The binder covers a mostly helical surface on a bacterial RadC-like JAB domain-containing protein, where exposed phenylalanine, methionine, leucine and tyrosine side chains lie alongside charged and polar ones. It is an 87-residue minibinder, and every mutation below is made in its chain.

Target sequence: MPSLLGWRNDKIVRLDKFHPNLLNEATRIMNQSWETLVVFAPNFEIWNTKEGTKDEIHLSVKERHQLRDQYILHNHPIPGPFSPKDISICVTYGIARAYLIEPNGMLSVMERPTKGWPQQLMFLSEELLTDLYMLAMSGDLEGYDLQLERIAYEFKIEYWKVKIQ

Starting binder: MSERERREVLEEGFKDILADTIEGLLSYVDFEKALDILSELLGPRQREILSNDEFLRSLAEEIKPSLEEAGISPEEAIRMIRERLGV

Co-folded model of the target and the binder:
């Protein structure tokens, strides 16, 4: 029976269900030692790419506002799920869908609800923010990801993961 | 991890998110309205962090270009934060 806390498994995903631009870019950046951000229109036309450092991508305020209603993809050279800042930026700037690719081929997806992002996630509650950072600092990535699933469930955010190999 | 290290991690993460959010809000509303929105969202621990003078000066310096574009000095921003957020 599925758990109320979410469902963690490795699915065999038919790759023809993903747009080729998404898969090609995710594969291209998956094993980079630096972060890259790829920005798509909702039809997956790529219109911007930004290179960052091992743990950060800098965007000007103007660039962040251009992300409204767009899809984004970035990689984490050091494996880890969406950060609290990744979530906050999605909410603050109205990103429609965020993709994250890790070196193990895990693709994480966070989709804006039909009614829009819940404003409460702009800052994450102080309890949730502390919990996420403490889980990350302890190296408990499984617990961290479980906490993200709980947040997504509570706020009705589409959050799912798939291994694209 | 010590309690001090935990506090430093929380404060660093909070400052990063808060700075980005203020800059984002300033594109849609003036600074007073941005602070009113934040006031609805902040919890007691976050307000305690904001009561620290060193933190506020560091925050104001980080968003200084956006504040200047809005016509607000860092000193004025700190005063407005303290007044409107009750810190």
């Amino acid at each position: 029976m599925p758990s109320l806390l979410g469902w963690r498994n490795d699915k065999i995903v038919r790759l023809d269900k993903f747009h080729p631009n998404l898969l090609n870019e995710a594969t291209r950046i998956m094993n980079q030692s630096w972060e890259t951000l790829v920005v798509f229109a909702p039809n997956f036309e790529i219109w911007n790419t930004k290179e960052g450092t091992k743990d950060e991508i800098h965007l000007s305020v103007k660039e962040r506002h251009q992300l409204r209603d767009q899809y984004i993809l970035h990689n984490h050279p050091i494996p880890g799920p969406f950060s609290p800042k990744d979530i906050s930026i999605c909410v603050t700037y109205g990103i429609a869908r965020a993709y994250l690719i890790e070196p193990n081929g895990m693709l994480s997806v966070m989709e804006r609800p039909t009614k829009g992002w819940p404003q409460q996630l702009m800052f994450l509650s102080e309890e949730l923010l502390t919990d996420l950072y403490m889980l990350a600092m302890s190296g408990d990535l499984e617990g961290y990801d479980l906490q993200l699933e709980r947040i997504a469930y509570e706020f009705k955010i589409e959050y799912w993961k798939v291994k694209i190999q | 991890m010590s309690e001090r290290e935990r506090r430093e991690v929380l404060e660093e993460g909070f400052k990063d998110i808060l700075a980005d959010t203020i800059e984002g809000l300033l594109s849609y509303v003036d600074f007073e309205k941005a602070l009113d929105i934040l006031s609805e969202l902040l919890g007691p621990r976050q307000r305690e962090i904001l009561s620290n003078d060193e933190f506020l000066r560091s925050l104001a310096e980080e968003i200084k270009p956006s504040l200047e574009e809005a016509g607000i000095s860092p000193e004025e921003a700190i005063r407005m934060i303290r007044e409107r957020l009750g810190v």

All structures and effects on binding here are a prediction model's presumably reasonable guesses, not measurements.

What does mutating aspartate 20 to glutamate and serine 27 to glutamate do to binding? Asp20 forms salt bridges with the target's Arg64 and Lys85, and Ser27 hydrogen-bonds to its His65. The pair is predicted to impair binding relative to the start. The variant has no reliable placement, perhaps because the longer side chains overshoot their partners.

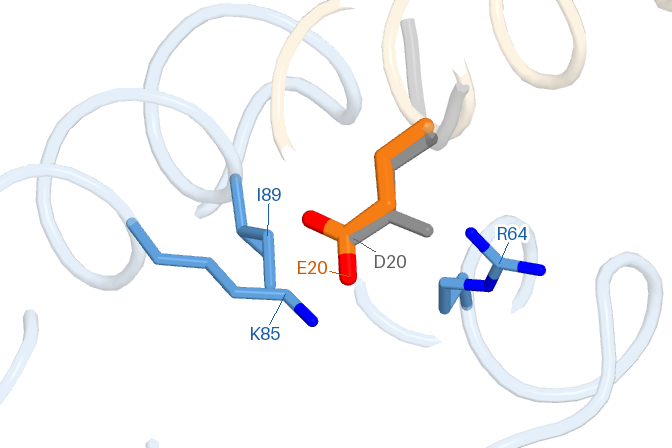
Aspartate 20 to glutamate, overlaid on the earlier pose, with the old side chain gray, the new one orange, and target Arg64, Lys85 and Ile89 blue. Each close-up shows one of several predicted models, with close polar atoms joined by dashes; only those that persist from model to model count as bonds in the text.

Does a variant with threonine 21 to aspartate and tyrosine 28 to histidine outperform the start? Thr21 rests against target Met122 and Phe123, while Tyr28 hydrogen-bonds to target His65 and Arg68. No, it is predicted to underperform. Its position on the target is uncertain, but burying a charge against nonpolar side chains is a plausible cost.

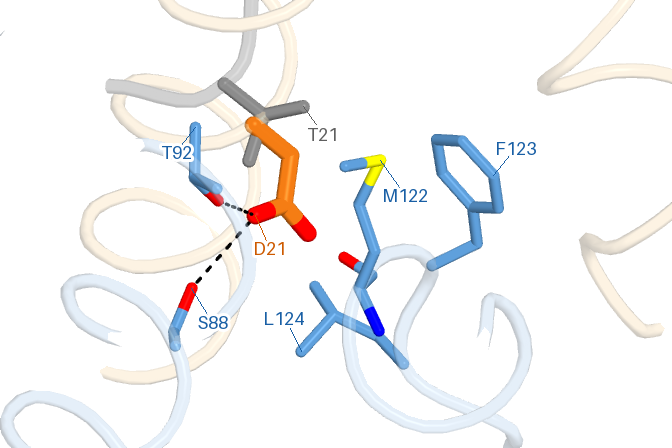
Threonine 21 to aspartate, near target Thr92, Met122 and Phe123.

Do leucine 10 to methionine and aspartate 20 to arginine make the binder stickier? Leu10 touches target Leu129 and Thr130, and Asp20 pairs with target Arg64 and Lys85. No, it is modelled as less sticky than the start. No dependable complex emerges, possibly because arginine brings positive charge to an already positive patch.

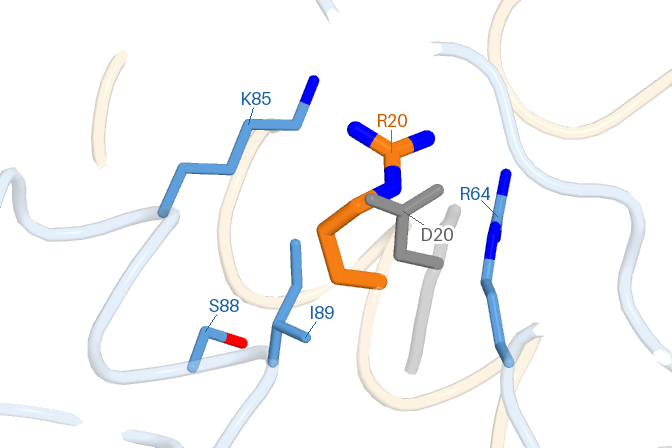
Aspartate 20 to arginine, near target Arg64 and Lys85.

How does binding fare with glutamate 23 to aspartate and glycine 43 to methionine? Glu23 touches the target's Val61 and forms a salt bridge with its Arg64, while Gly43, in a loop, grazes its Glu126. Predicted binding is impaired relative to the start, and the bound arrangement is unclear. Aspartate may lack reach, or the loop may need glycine's flexibility.

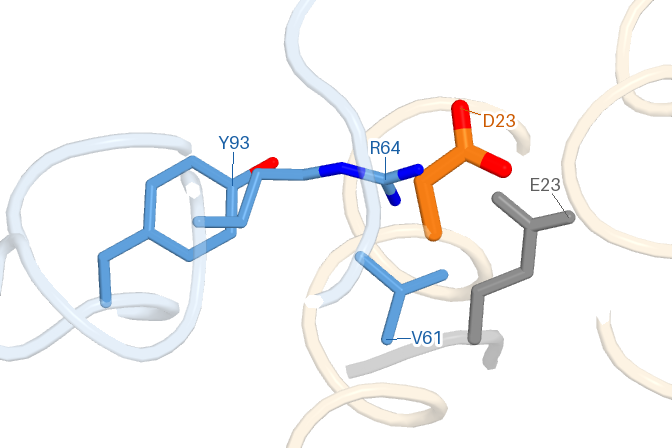
Glutamate 23 to aspartate, near target Val61, Arg64 and Tyr93.

Does the binder retain less affinity with isoleucine 17 to serine and arginine 45 to valine? Ile17 nestles against target Pro84, Ser88 and Phe123, and Arg45 has a backbone hydrogen bond with target Glu126. Yes, it is expected to retain less than the start. It cannot be placed confidently, and a small polar serine may leave a nonpolar hollow unfilled.

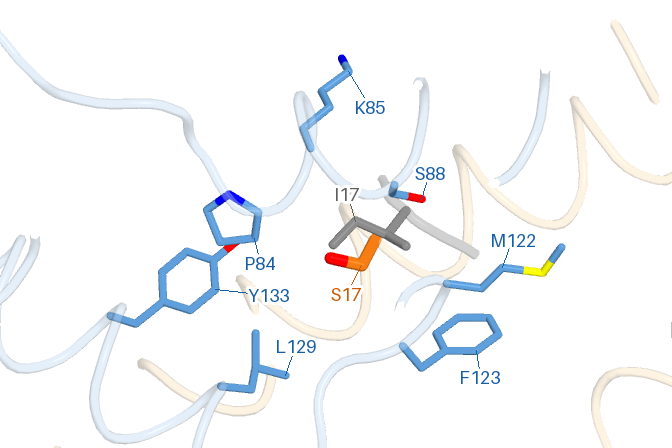
Isoleucine 17 to serine, near target Pro84, Ser88 and Phe123.

What is the effect of valine 9 to alanine, glycine 13 to aspartate, isoleucine 37 to valine and glycine 43 to leucine? Val9 lies against target Tyr133 and Met137; the others brush target Tyr133, Gln119 and Glu126, respectively. Together they impair computed binding compared with the start. Without a trustworthy structure the cause is open, though aspartate could crowd the target's Tyr133.

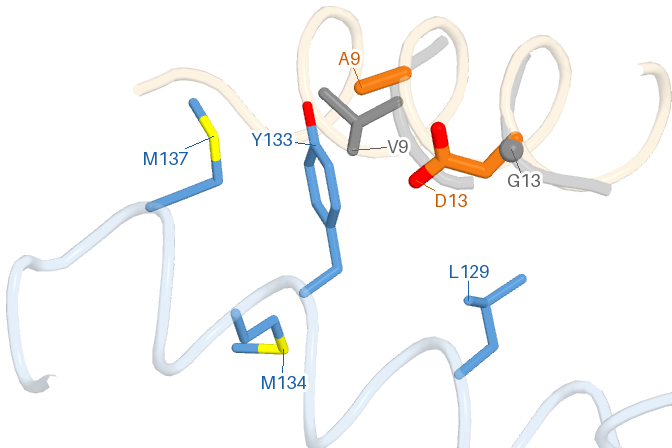
Valine 9 to alanine and glycine 13 to aspartate, near target Tyr133, Met134 and Met137.

Can leucine 10 to tryptophan, phenylalanine 14 to tyrosine, tyrosine 28 to serine and glycine 43 to lysine together outperform the start? Leu10 meets target Leu129 and Thr130, and Tyr28 bonds to target His65 and Arg68, while Phe14 and Gly43 make only glancing contact. No, the variant underperforms in the prediction and finds no clear docking position. Tryptophan may be too bulky, but any of these mutations could contribute.

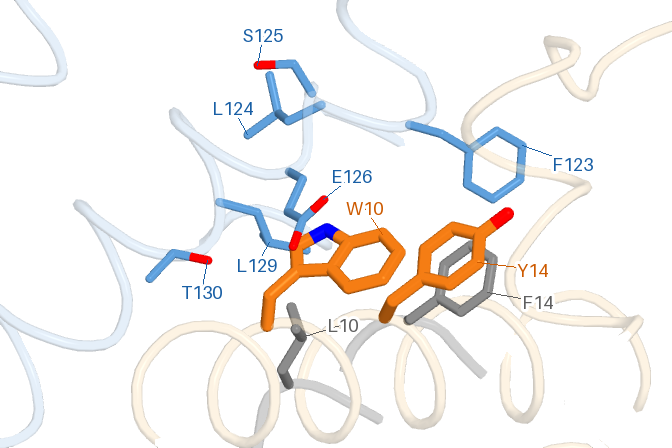
Leucine 10 to tryptophan and phenylalanine 14 to tyrosine, near target Phe123, Leu129 and Thr130.

Is the binder stickier with threonine 21 to phenylalanine and isoleucine 37 to valine? Thr21 sits against target Met122 and Phe123, and Ile37 skims target Gln119. No, it is predicted to be less sticky than the start. Its placement is unreliable; although phenylalanine suits nonpolar neighbours, there may be no room for its ring.

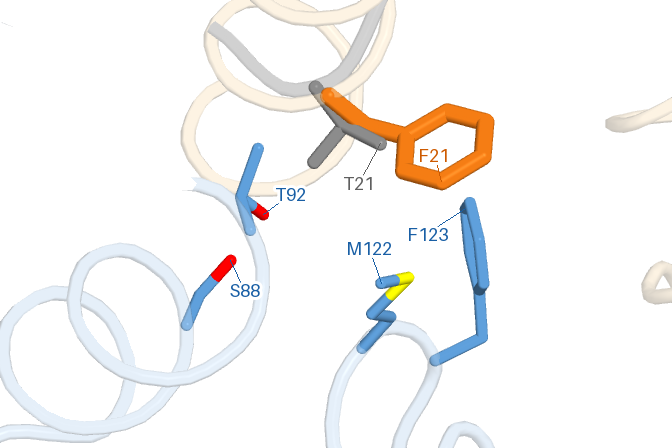
Threonine 21 to phenylalanine, near target Ser88, Thr92, Met122 and Phe123.

What becomes of binding with valine 9 to leucine and glutamate 23 to isoleucine? Val9 touches target Tyr133 and Met137, and Glu23 meets target Val61 and Arg64. Predicted binding is essentially unchanged, so the start remains the best design so far. Leu9 reaches target Met137, and Ile23 leans on target Arg64, suggesting that nonpolar contact can stand in for the lost salt bridge.

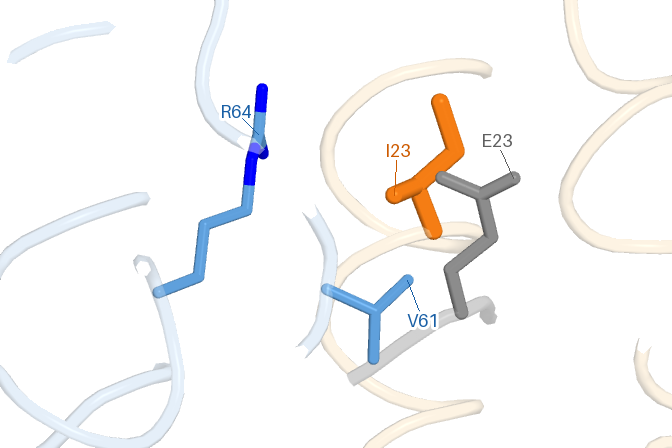
Glutamate 23 to isoleucine, near target Val61 and Arg64.

Does affinity fall with threonine 21 to valine and tyrosine 28 to leucine? Thr21 contacts target Met122 and Phe123, and Tyr28 hydrogen-bonds to target His65 and Arg68. No, predicted affinity rises, and this becomes the best design so far. Val21 keeps threonine's contacts, while Leu28 loses the hydrogen bonds and scarcely reaches target Arg68. Swapping threonine's hydroxyl for a methyl probably suits the nonpolar patch without adding bulk, though the trial does not separate the mutations.

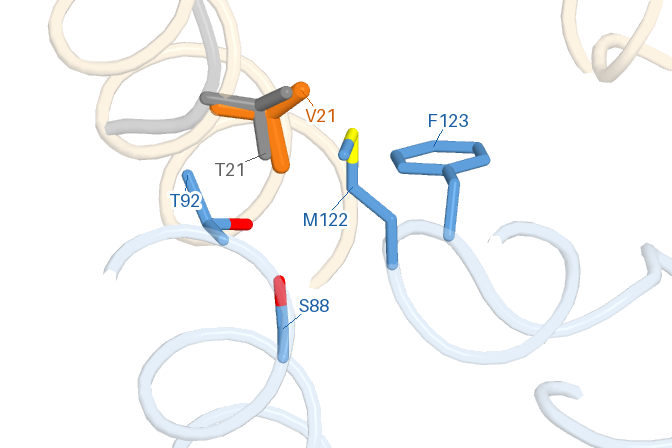
Threonine 21 to valine, near target Ser88, Thr92, Met122 and Phe123.

What do aspartate 20 to serine, isoleucine 37 to glutamate, arginine 45 to leucine and glutamine 46 to methionine do to binding? Asp20 pairs with target Arg64 and Lys85, Ile37 grazes target Gln119, and Arg45 and Gln46 lie against target Glu126. They enhance predicted binding, and all are carried forward. Ser20 gives up the salt bridges but keeps a backbone hydrogen bond with target Tyr93. Glu37 makes no lasting contact, and Leu45 preserves arginine's contacts. Met46 reaches target Phe123 and gains a backbone hydrogen bond with target Glu126. Better cover of the nonpolar patch may outweigh the lost charge pairs.

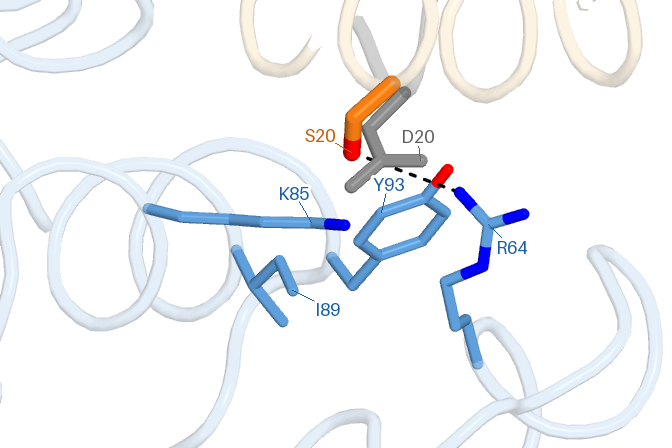
Aspartate 20 to serine, near target Arg64, Lys85 and Tyr93.

Does a variant with isoleucine 17 to leucine and valine 21 to leucine outperform the best design so far? Ile17 fits against target Pro84, Lys85 and Phe123, and Val21 against target Met122. No, it is predicted to underperform by a wide margin, with no convincing bound arrangement. Both positions remain nonpolar, so shape is the likely problem: leucine branches farther from the backbone and is larger than valine.

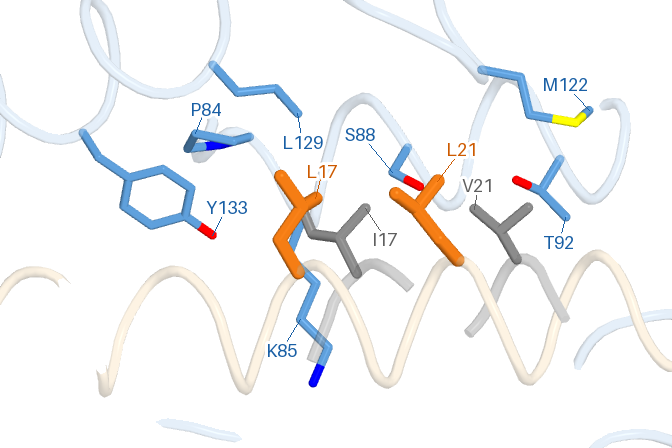
Isoleucine 17 to leucine and valine 21 to leucine, near target Pro84, Lys85 and Met122.

Do valine 9 to isoleucine and methionine 46 to isoleucine make the binder stickier? Val9 touches target Met137, while Met46 meets target Phe123 and has a backbone hydrogen bond with target Glu126. Yes, it is modelled as stickier, and both mutations are kept. Ile9 now spans target Met134 and Met137, and Ile46 preserves methionine's contacts. The gain could come from that added contact, a less flexible side chain at 46, or both.

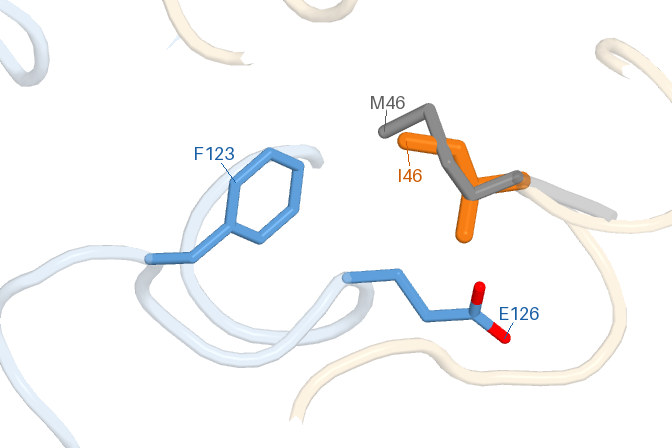
Methionine 46 to isoleucine, near target Phe123 and Glu126.

How does binding respond to asparagine 52 to serine and alanine 77 to leucine? Neither original residue consistently touches the target. Predicted binding is greatly impaired compared with the best design so far. The new residues also stay off the target, while the binder's Leu10 and Phe14 lose or exchange partners. These contacts do not readily explain so large a drop; the binder's own fold may be disturbed.

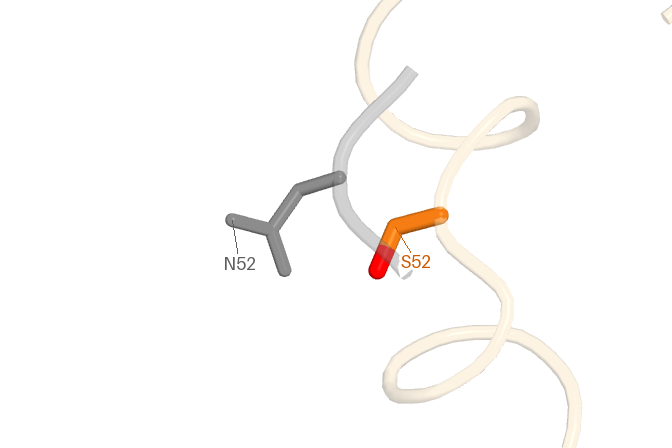
Asparagine 52 to serine, with no target residue close enough to be drawn.

Is less affinity retained with leucine 41 to isoleucine and methionine 80 to arginine? Leu41 covers target Met122 and Phe123, while Met80 lies off the interface. Yes, computed affinity is lower than in the best design so far. Ile41 touches only the target's Phe123, and Arg80 finds no target partner. Losing contact with target Met122 may be the cost.

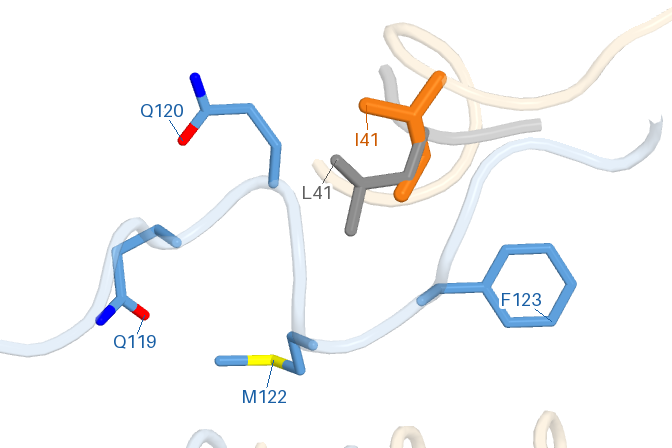
Leucine 41 to isoleucine, near target Met122 and Phe123.

What effect do isoleucine 17 to valine and aspartate 30 to glycine have? Ile17 touches target Pro84, Lys85, Phe123 and Leu129, while Asp30 has no regular target partner. They leave predicted binding about the same and are not kept. Val17 still meets target Pro84 and Phe123, and Gly30 stays clear. Valine branches next to the backbone as isoleucine does, which may preserve the essential fit.

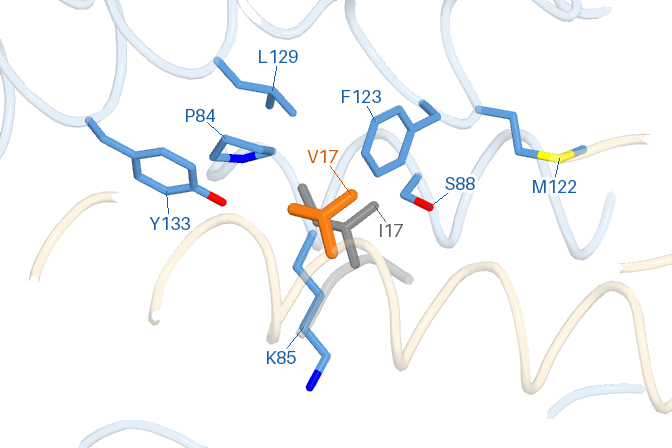
Isoleucine 17 to valine, near target Pro84, Lys85, Phe123 and Leu129.

Does a variant with phenylalanine 31 to methionine and leucine 41 to isoleucine outperform the best design so far? Phe31 has no steady contact with the target, whereas Leu41 rests on its Met122 and Phe123. No, it is expected to underperform. Met31 stays off the interface, and Ile41 again loses target Met122. The repeat points toward position 41, although that mutation is not tested alone.

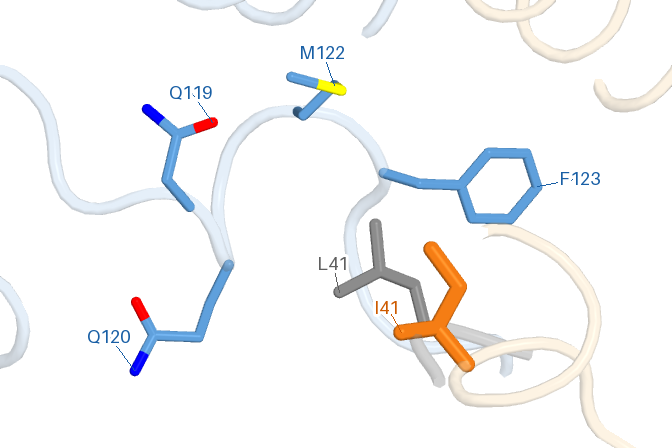
Leucine 41 to isoleucine, near target Gln119, Gln120, Met122 and Phe123.

Is the binder stickier with arginine 4 to glutamate and serine 27 to alanine? Arg4 makes no lasting target contact, while Ser27 touches and hydrogen-bonds to target His65. No, it is predicted to be about as sticky as the best design so far, and neither mutation is kept. Glu4 stays clear and Ala27 still touches target His65, suggesting that the hydrogen bond adds little.

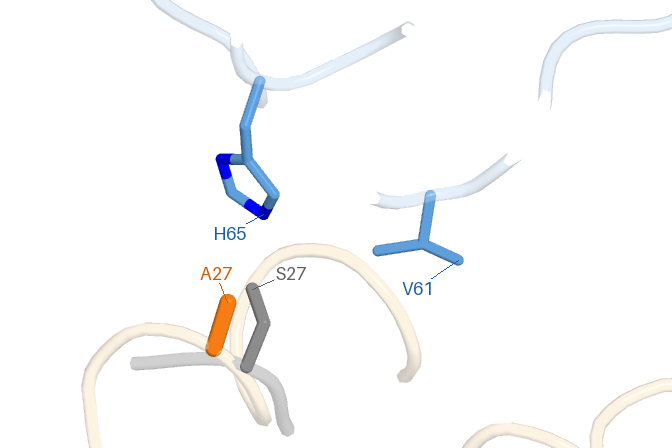
Serine 27 to alanine, near target Val61 and His65.

Which design comes out best overall? It is the one carrying Ile9, Ser20, Val21, Leu28, Glu37, Leu45 and Ile46. It is predicted to bind far better than the start, and its interface is modelled with confidence.

Final binder: MSERERREILEEGFKDILASVIEGLLSLVDFEKALDELSELLGPLIREILSNDEFLRSLAEEIKPSLEEAGISPEEAIRMIRERLGV

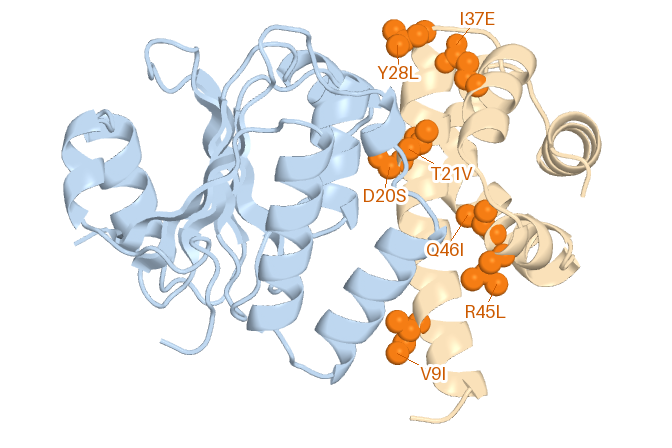
The whole final complex, with the target pale blue, the binder pale orange, and side chains that differ from the start as orange spheres.

What does this target want from a binder? The predictions favor closely fitted nonpolar side chains around the target's Met122 and Phe123, supplied by the binder's Ile17, Leu18, Val21, Leu25, Leu41, Leu42 and Ile46. Shape appears to matter: isoleucine or valine at 17, valine at 21, and leucine at 41. The binder's Ile9, Leu10 and Phe14 extend this cover along the target helix from Leu129 to Met137, with its Gly13 close against target Tyr133.

Backbone hydrogen bonds link binder positions 45 and 46 to target Glu126, and 24 to target Tyr93. Polar side-chain bonds seem more negotiable: a small serine serves at binder position 20, and nonpolar residues are tolerated at 23, 27 and 28.

The predictions disfavor designs with charge or bulk at binder position 21, serine or leucine at 17, long charged residues at 20, isoleucine at 41, or replacements for Gly43, and even mutations away from the interface can be costly. Because every trial combines mutations, each of these preferences remains an inference.